Mutating a nanobody against a hemerythrin family protein

The target is a hemerythrin family protein from Aquificales: MIEFGSELILGIENIDKEHRTLVDMLNHTYKLLKTSDAKDKDKIAEINEFFIGNLIAYVELHLNNEEEFMKSIEYPELSSHKLVHGIFRSEIYNLLPYVERGDPKGYRQALSLSWGWLYNHIARTDKKYAVWAKKHIKF

The starting nanobody, numbered sequentially along its chain: QVQLVESGGGLVQVGGSLRLSCVVSGSIRSSYGMGWYRQAPGKRREMVADIFSFDITNYAGSVKGRFTISRDNAKKTSYLQMNNVKPEDTGVYYCRLWSYGSYWGQGTQVTVSS

This is the structural model for those sequences.
Amino acid sequence: MIEFGSELILGIENIDKEHRTLVDMLNHTYKLLKTSDAKDKDKIAEINEFFIGNLIAYVELHLNNEEEFMKSIEYPELSSHKLVHGIFRSEIYNLLPYVERGDPKGYRQALSLSWGWLYNHIARTDKKYAVWAKKHIKF
Amino acid sequence: QVQLVESGGGLVQVGGSLRLSCVVSGSIRSSYGMGWYRQAPGKRREMVADIFSFDITNYAGSVKGRFTISRDNAKKTSYLQMNNVKPEDTGVYYCRLWSYGSYWGQGTQVTVSS
Repeated sequence: MIEFGSELILGIENIDKEHRTLVDMLNHTYKLLKTSDAKDKDKIAEINEFFIGNLIAYVELHLNNEEEFMKSIEYPELSSHKLVHGIFRSEIYNLLPYVERGDPKGYRQALSLSWGWLYNHIARTDKKYAVWAKKHIKF
Repeated sequence: QVQLVESGGGLVQVGGSLRLSCVVSGSIRSSYGMGWYRQAPGKRREMVADIFSFDITNYAGSVKGRFTISRDNAKKTSYLQMNNVKPEDTGVYYCRLWSYGSYWGQGTQVTVSS
């Protein structure tokens, strides 16, 4: 289970709320997998609907909102940041067929990828635009 | 096969209210995220509101406090309650179902008149 620690807080209210929501959705997906019977097709279908229809969908919404935020503050490294988002999208999309088929190993890999990438991305890559914004954008 | 059917569009006076509905049919469980988008003439389609599991909602800044998205999972239906409408709310409103490949409705026209 992932805890939303202070190292994940950027100080940008709308973005921080979205990051909290992503962590909550990851933890819920993990909980569903941990309590599921791999042979229970109704449970697998529930997990697929949540993972694809909520978590992945919210990731897309969040990445777009984050890019729009960086554009709105004229963040100089927007283009390189978008490349990082593109790599994540590509990696997740390559895993979706395995997730859709209900493969438990595919699910664990998708969650592990999502958690590791999200944590590092927020704590390191997103932090850069937050620090830049504090120095160049007056509130 | 999944289909989305919007209803409730029409003419509404400035300051008035309107409620849009979107019914999802087909082999989809009720847990998928749903949304409402709109497109005014000559503009891009823009997000209005989204709703995800656990009633997690997201609103465009221009409609926050005036519009409310909700859902009835048993009826596979999403609602957009539009209050205190403004001329800039005029456009075609589209229902969206978040899934692998995303599904869209045909759109319903909302026209705000003075």

Every structure and outcome here comes from computational prediction, and no binding was measured.

Q: Trial 1 changes R to G at position 29, in CDR1. What happens?

A: Predicted affinity increases greatly. The arginine formed a salt bridge with target D42 and lay against A45 and E49; glycine keeps only the backbone hydrogen bond to E49. Binder S31 gains contact with target E49 and F50 while binder Y32 pulls back, so glycine's flexibility may let the loop settle better. This becomes the best design so far.

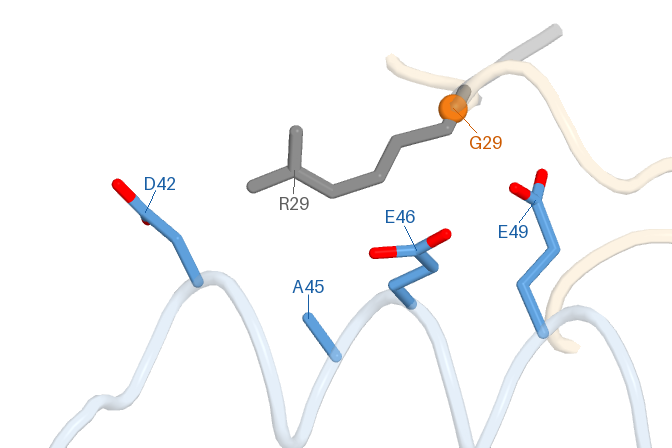
R to G at position 29 beside target D42, A45 and E49, with old side chains gray, new ones orange and target residues blue. Throughout, dashed lines are the polar contacts of just the one model drawn; the text follows the consensus of the predictions, so the two can differ.

Q: Trial 2 changes S to D at position 31, F to L at 52 and G to L at 101. How does it fare?

A: The predicted loss is large, and no reliable complex emerges. Binder S31 sat against target E49, which could repel an aspartate, and binder F52 covered target M25, N54, A57, Y58 and L61. The mutations' effects cannot be separated, and none is kept.

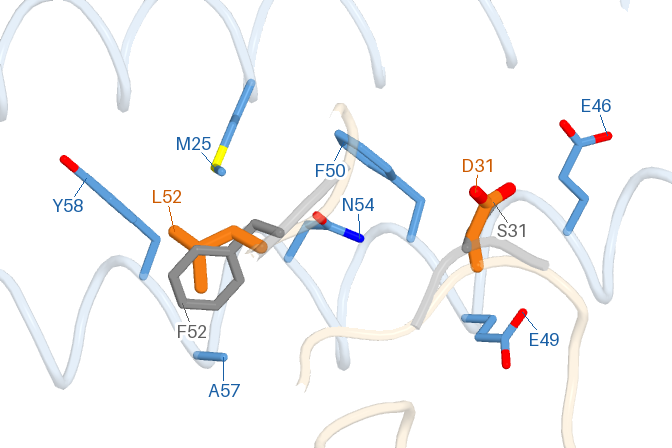
Positions 31 (S to D) and 52 (F to L) on the earlier pose, near target E49, N54 and Y58.

Q: What follows in trial 3 from G to S at position 29, Y to V at 32 and S to K at 99?

A: The predicted effect is strongly negative, with the binder's placement uncertain. Binder G29 and S99 both hydrogen-bonded to target E49, which Y32 only grazed. Lysine might seem to suit that acid, but this combination is dropped.

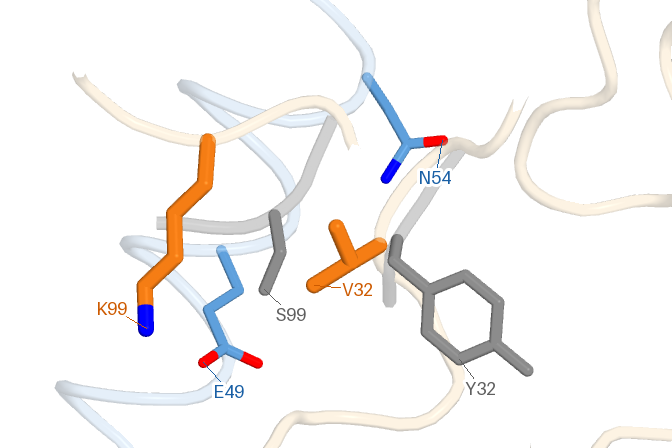
Positions 32 (Y to V) and 99 (S to K) near target E49 and N54.

Q: Trial 4 makes G to R at position 29 and Y to R at 100. What is the result?

A: Predicted affinity decreases sharply, leaving no dependable binding mode. Restoring binder R29 undoes the first mutation, and R100 replaces a ring that rested on target E49. Extra positive charge near this acidic patch is apparently not enough.

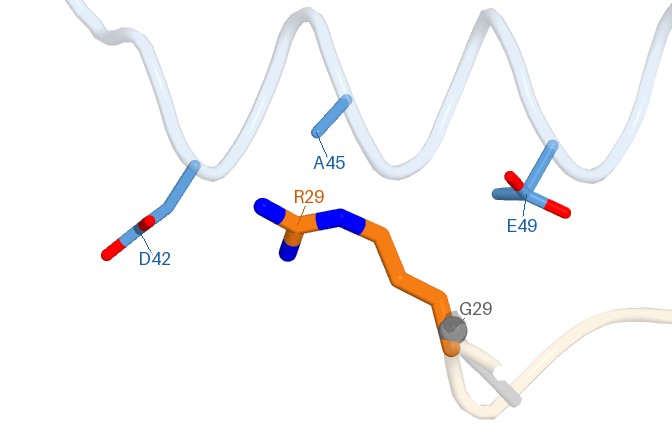
G to R at position 29 beside target D42, A45 and E49.

Q: Trial 5 changes Y to S at position 32 and G to P at 101, in CDR3. What is the effect?

A: There is a predicted gain. Binder position 32 still only brushes the target, and P101 makes no lasting contact. Elsewhere, binder Y100 reaches target L96, and a hydrogen bond to target E49 passes from binder S99 to S31. The benefit may come indirectly, through loop shape. Both mutations are carried forward.

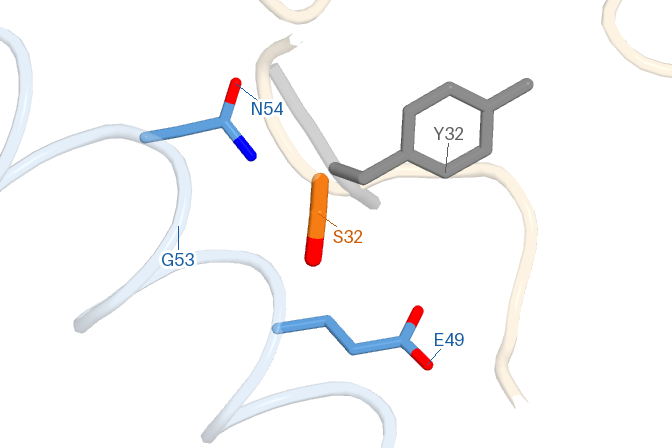
Y to S at position 32 near target E49, G53 and N54.

Q: How about trial 6, with F to P at position 52 and W to Y at 98?

A: The pair is predicted to be very harmful, and the binder cannot be placed reliably. Both original rings covered target A57 and L61. Proline could distort CDR2, while tyrosine offers less surface than tryptophan.

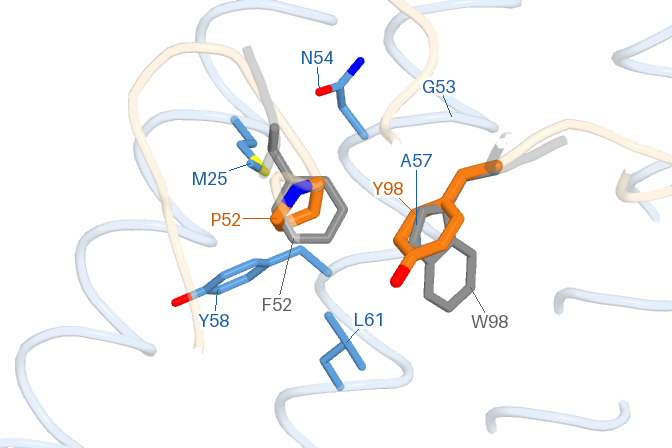
Positions 52 (F to P) and 98 (W to Y) on the earlier pose, near target G53, A57 and L61.

Q: Trial 7 combines S to K at position 30, F to W at 54 and S to N at 99. What happens?

A: Predicted affinity increases. Binder W54 keeps phenylalanine's contacts with target H28 and F50 and adds D24 and M25, suggesting that a broader ring suits this patch. Binder K30 and S32 gain backbone hydrogen bonds to target E49, while N99 stays peripheral. All three mutations enter the best design so far, with individual credit unresolved.

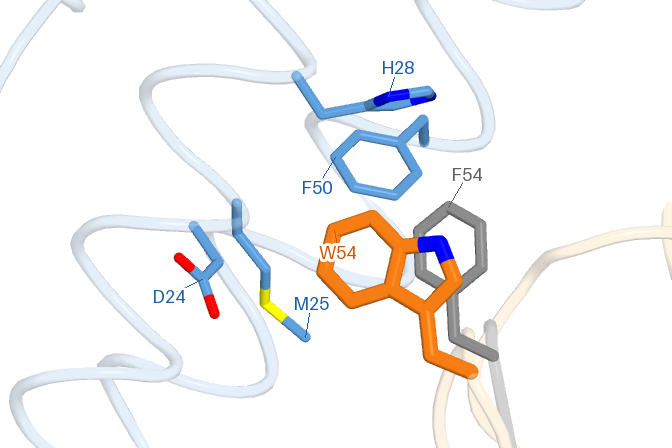
F to W at position 54 beside target D24, M25, H28 and F50.

Q: What comes of trial 8, F to Y at position 52 and N to R at 99?

A: The predicted effect is negative. Binder Y52 still meets target A57, Y58 and L61 but loses M25, perhaps because its hydroxyl fits poorly there. Binder R99 only skims target N48, E49, I52 and E100, forming no salt bridge. Neither is kept.

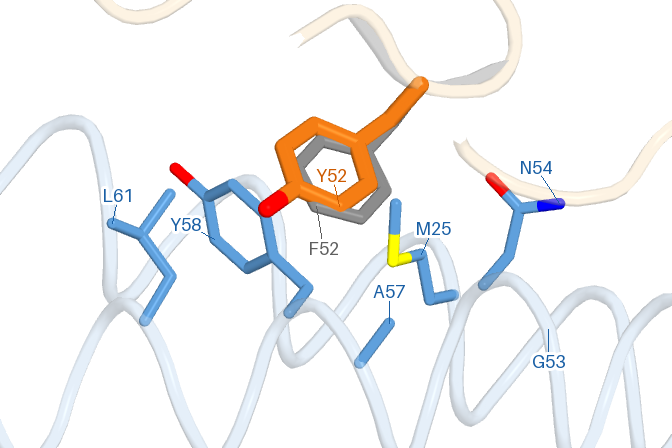
F to Y at position 52 near target M25, A57, Y58 and L61.

Q: Trial 9 makes S to I at position 31 and W to F at 54. How does it compare?

A: A large loss is predicted, with no convincing complex. Binder W54 spanned target D24, M25, H28 and F50, but earlier designs tolerated phenylalanine there. Suspicion therefore falls on isoleucine, which could crowd the backbone hydrogen bonds from binder S31 to target E49 and N54.

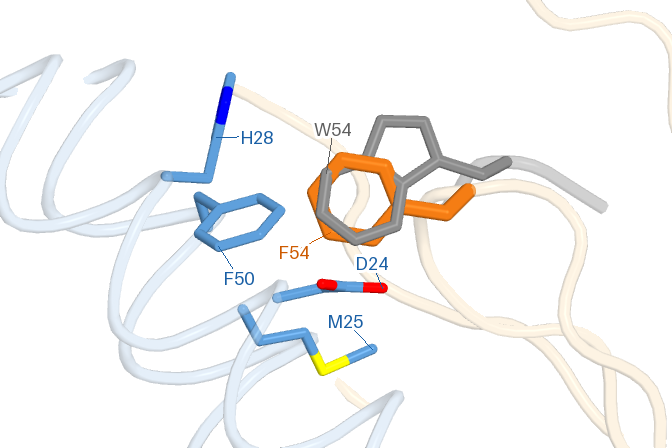
W to F at position 54 on the earlier pose, beside target D24, M25, H28 and F50.

Q: In trial 10, what do S to Y at position 32 and G to Y at 33 do?

A: Predicted affinity falls steeply, and the pose becomes uncertain. Binder S32 hydrogen-bonded to target E49, and binder G33 bonded backbone to backbone with target G53. Tyrosine was accommodated at 32 before, so the likelier problem is a ring at 33, where the chains nearly meet.

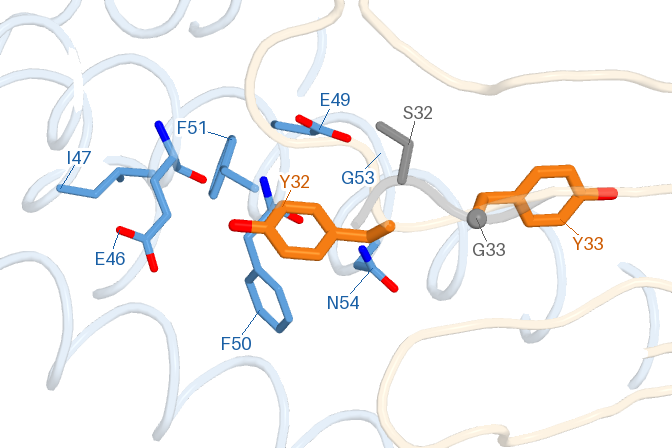
Positions 32 (S to Y) and 33 (G to Y) on the earlier pose, near target E49, G53 and N54.

Q: Trial 11 changes F to V at position 52 and S to A at 53, both in CDR2. What is the outcome?

A: The pair is predicted to be helpful. Binder V52 only lightly meets the surface that phenylalanine covered. Binder A53 gives up serine's side-chain hydrogen bond to target N54, keeps the backbone one, and nestles against target F50 and N54. Binder S31 regains its side-chain bond to target E49 as S32 loses its own. Smaller side chains may let the loop seat better, and both are kept.

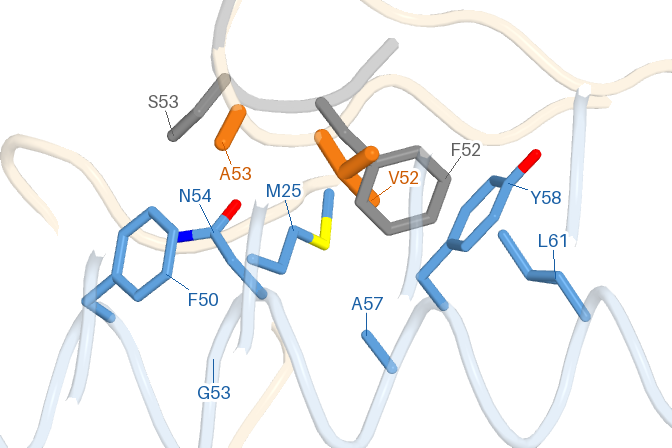
Positions 52 (F to V) and 53 (S to A) near target F50, N54 and Y58.

Q: Trial 12 brings S to V at position 31, S to N at 32 and I to P at 56. What results?

A: The predicted effect is strongly negative, without a trustworthy pose. Valine lacks the hydroxyl that binder S31 offered target E49, and proline replaces an isoleucine resting on target Y58. Binder S32 had little contact to lose.

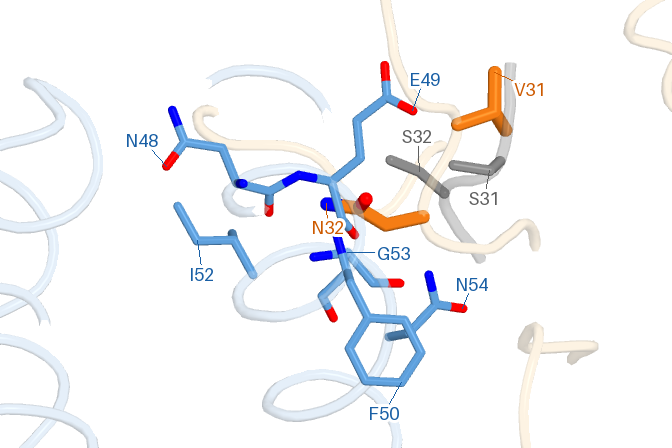
Positions 31 (S to V) and 32 (S to N) on the earlier pose, near target E49 and N54.

Q: And trial 13, with K to P at position 30, S to D at 31 and S to A at 32?

A: Again the predicted loss is large and the placement unreliable. Binder K30 and S32 were marginal contacts, but D31 would put a negative charge where serine bonded to target E49. Proline may also restrict the loop.

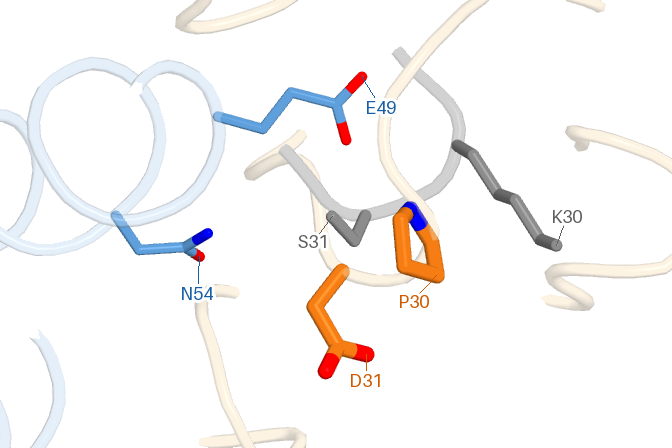
Positions 30 (K to P) and 31 (S to D) on the earlier pose, near target E49 and N54.

Q: Trial 14 changes A to I at position 53. What does it do?

A: This mutation alone is predicted to be very harmful, leaving no well-defined complex. Binder A53 sat against target F50 and N54, its backbone bonded to the latter. A space that accepts serine or alanine is probably too tight for branched isoleucine.

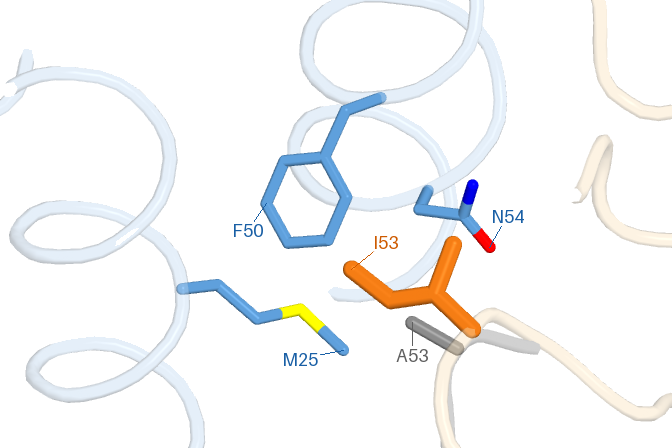
A to I at position 53 on the earlier pose, beside target M25, F50 and N54.

Q: Trial 15 makes S to G at position 31, W to I at 98 and Y to F at 100. What happens?

A: Predicted affinity decreases greatly, and no pose is convincing. Binder S31 loses the hydroxyl that bonded to target E49, and isoleucine replaces a ring spanning target G53, A57, E60 and L61. Binder Y100, which lay against target Y93, L96 and P97, loses its hydroxyl too. Any of these could matter.

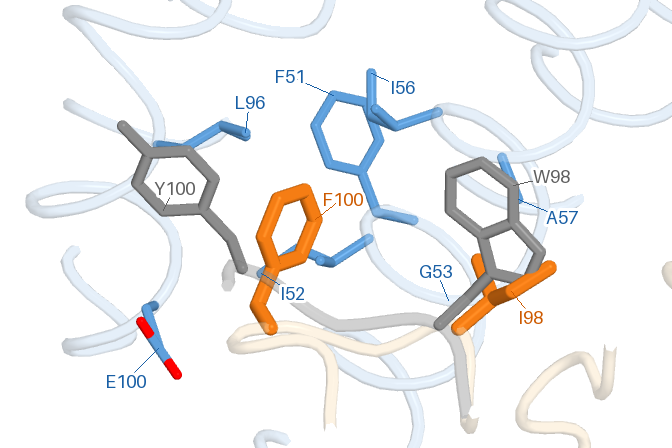
Positions 98 (W to I) and 100 (Y to F) on the earlier pose, near target G53, A57 and L96.

Q: What of trial 16, G to Y at position 33 and A to N at 53?

A: A large predicted loss follows, with the binding mode unresolved. Both mutations add bulk where the binder's backbone bonded to target G53 or N54, plausibly forcing the chains apart.

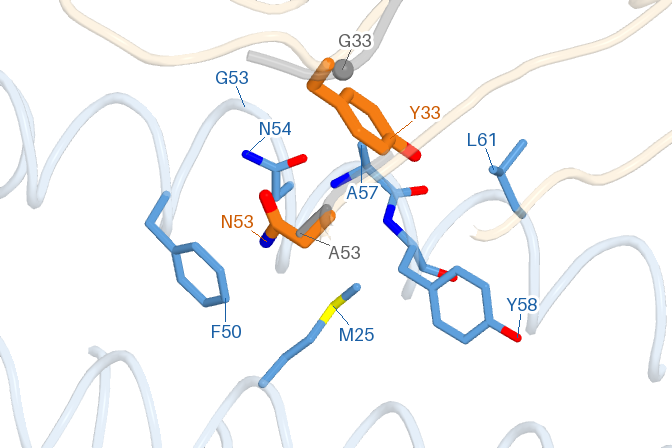
Positions 33 (G to Y) and 53 (A to N) on the earlier pose, near target F50, G53 and N54.

Q: Trial 17 changes A to F at position 53 and Y to N at 100. How does it fare?

A: The predicted effect is heavily negative, and the binder finds no reliable position. Phenylalanine probably overfills the space beside target F50 and N54, while asparagine removes the ring that met target Y93, L96 and P97.

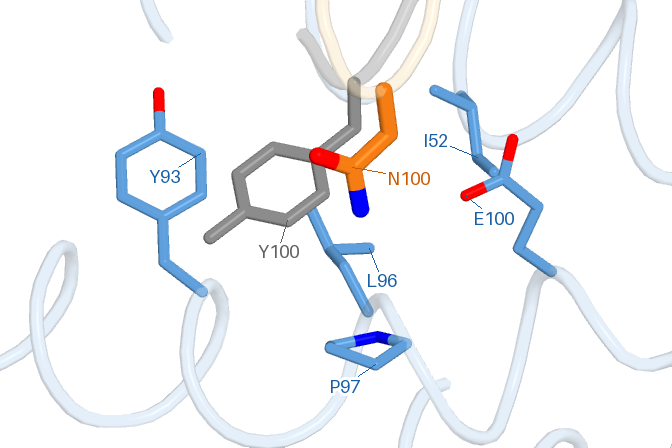
Y to N at position 100 on the earlier pose, near target Y93, L96 and P97.

Q: Trial 18 makes S to F at position 32 and V to M at 52. What is the effect?

A: Predicted affinity decreases sharply. Binder F32 now presses against target E49 and G53, and binder M52 against target A57 and L61, where the smaller residues made only glancing contact. These added contacts do not explain the loss.

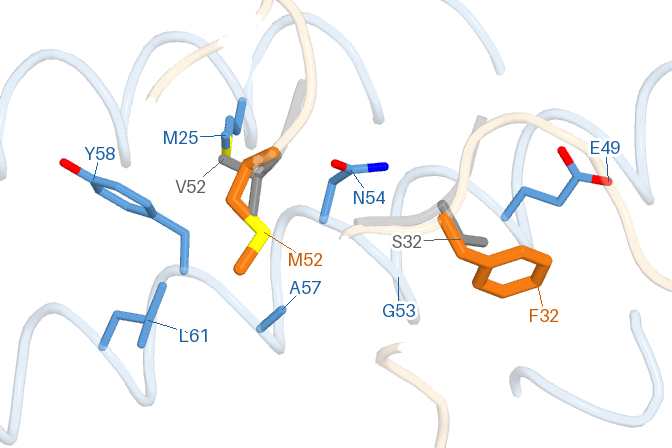
Positions 32 (S to F) and 52 (V to M) near target E49, G53, A57 and L61.

The best design overall comes from trial 11 and also carries the mutations of trials 1, 5 and 7, for a large predicted gain over the start and a confidently modelled interface: QVQLVESGGGLVQVGGSLRLSCVVSGSIGKSSGMGWYRQAPGKRREMVADIVAWDITNYAGSVKGRFTISRDNAKKTSYLQMNNVKPEDTGVYYCRLWNYPSYWGQGTQVTVSS

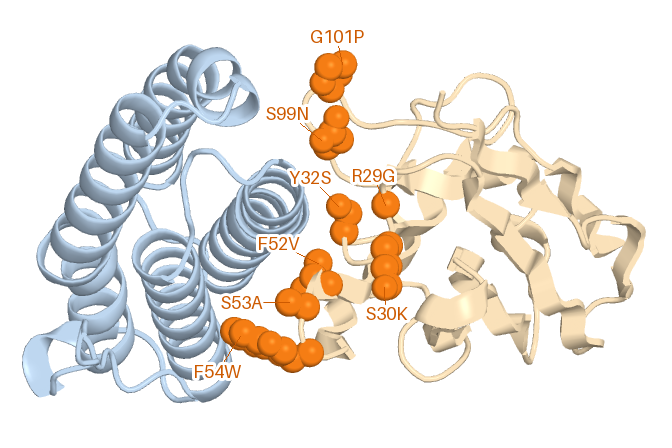
The final complex, with the target pale blue, the binder pale orange and side chains that differ from the start as orange spheres.

Against this target, the predictions favor small residues whose backbones can hydrogen-bond to the helix bearing E49, G53 and N54: binder G29, S31, G33 and A53, with S31 also offering its hydroxyl. Small residues at binder 32 and 52 accompany them. Large aromatics are favored around this core: binder W54 on target D24, M25, H28 and F50, W98 across target G53, A57, E60 and L61, and Y100 on target Y93, L96 and P97. Binder D50, I56 and N58 add contacts around target Y58, L61 and N65.

The predictions disfavor bulk at binder 33 and 53, replacing S31, W98 or Y100, and restoring R29 despite its salt bridge. Only the preferences at 29 and 53 rest on single mutations; the others are inferred from combinations.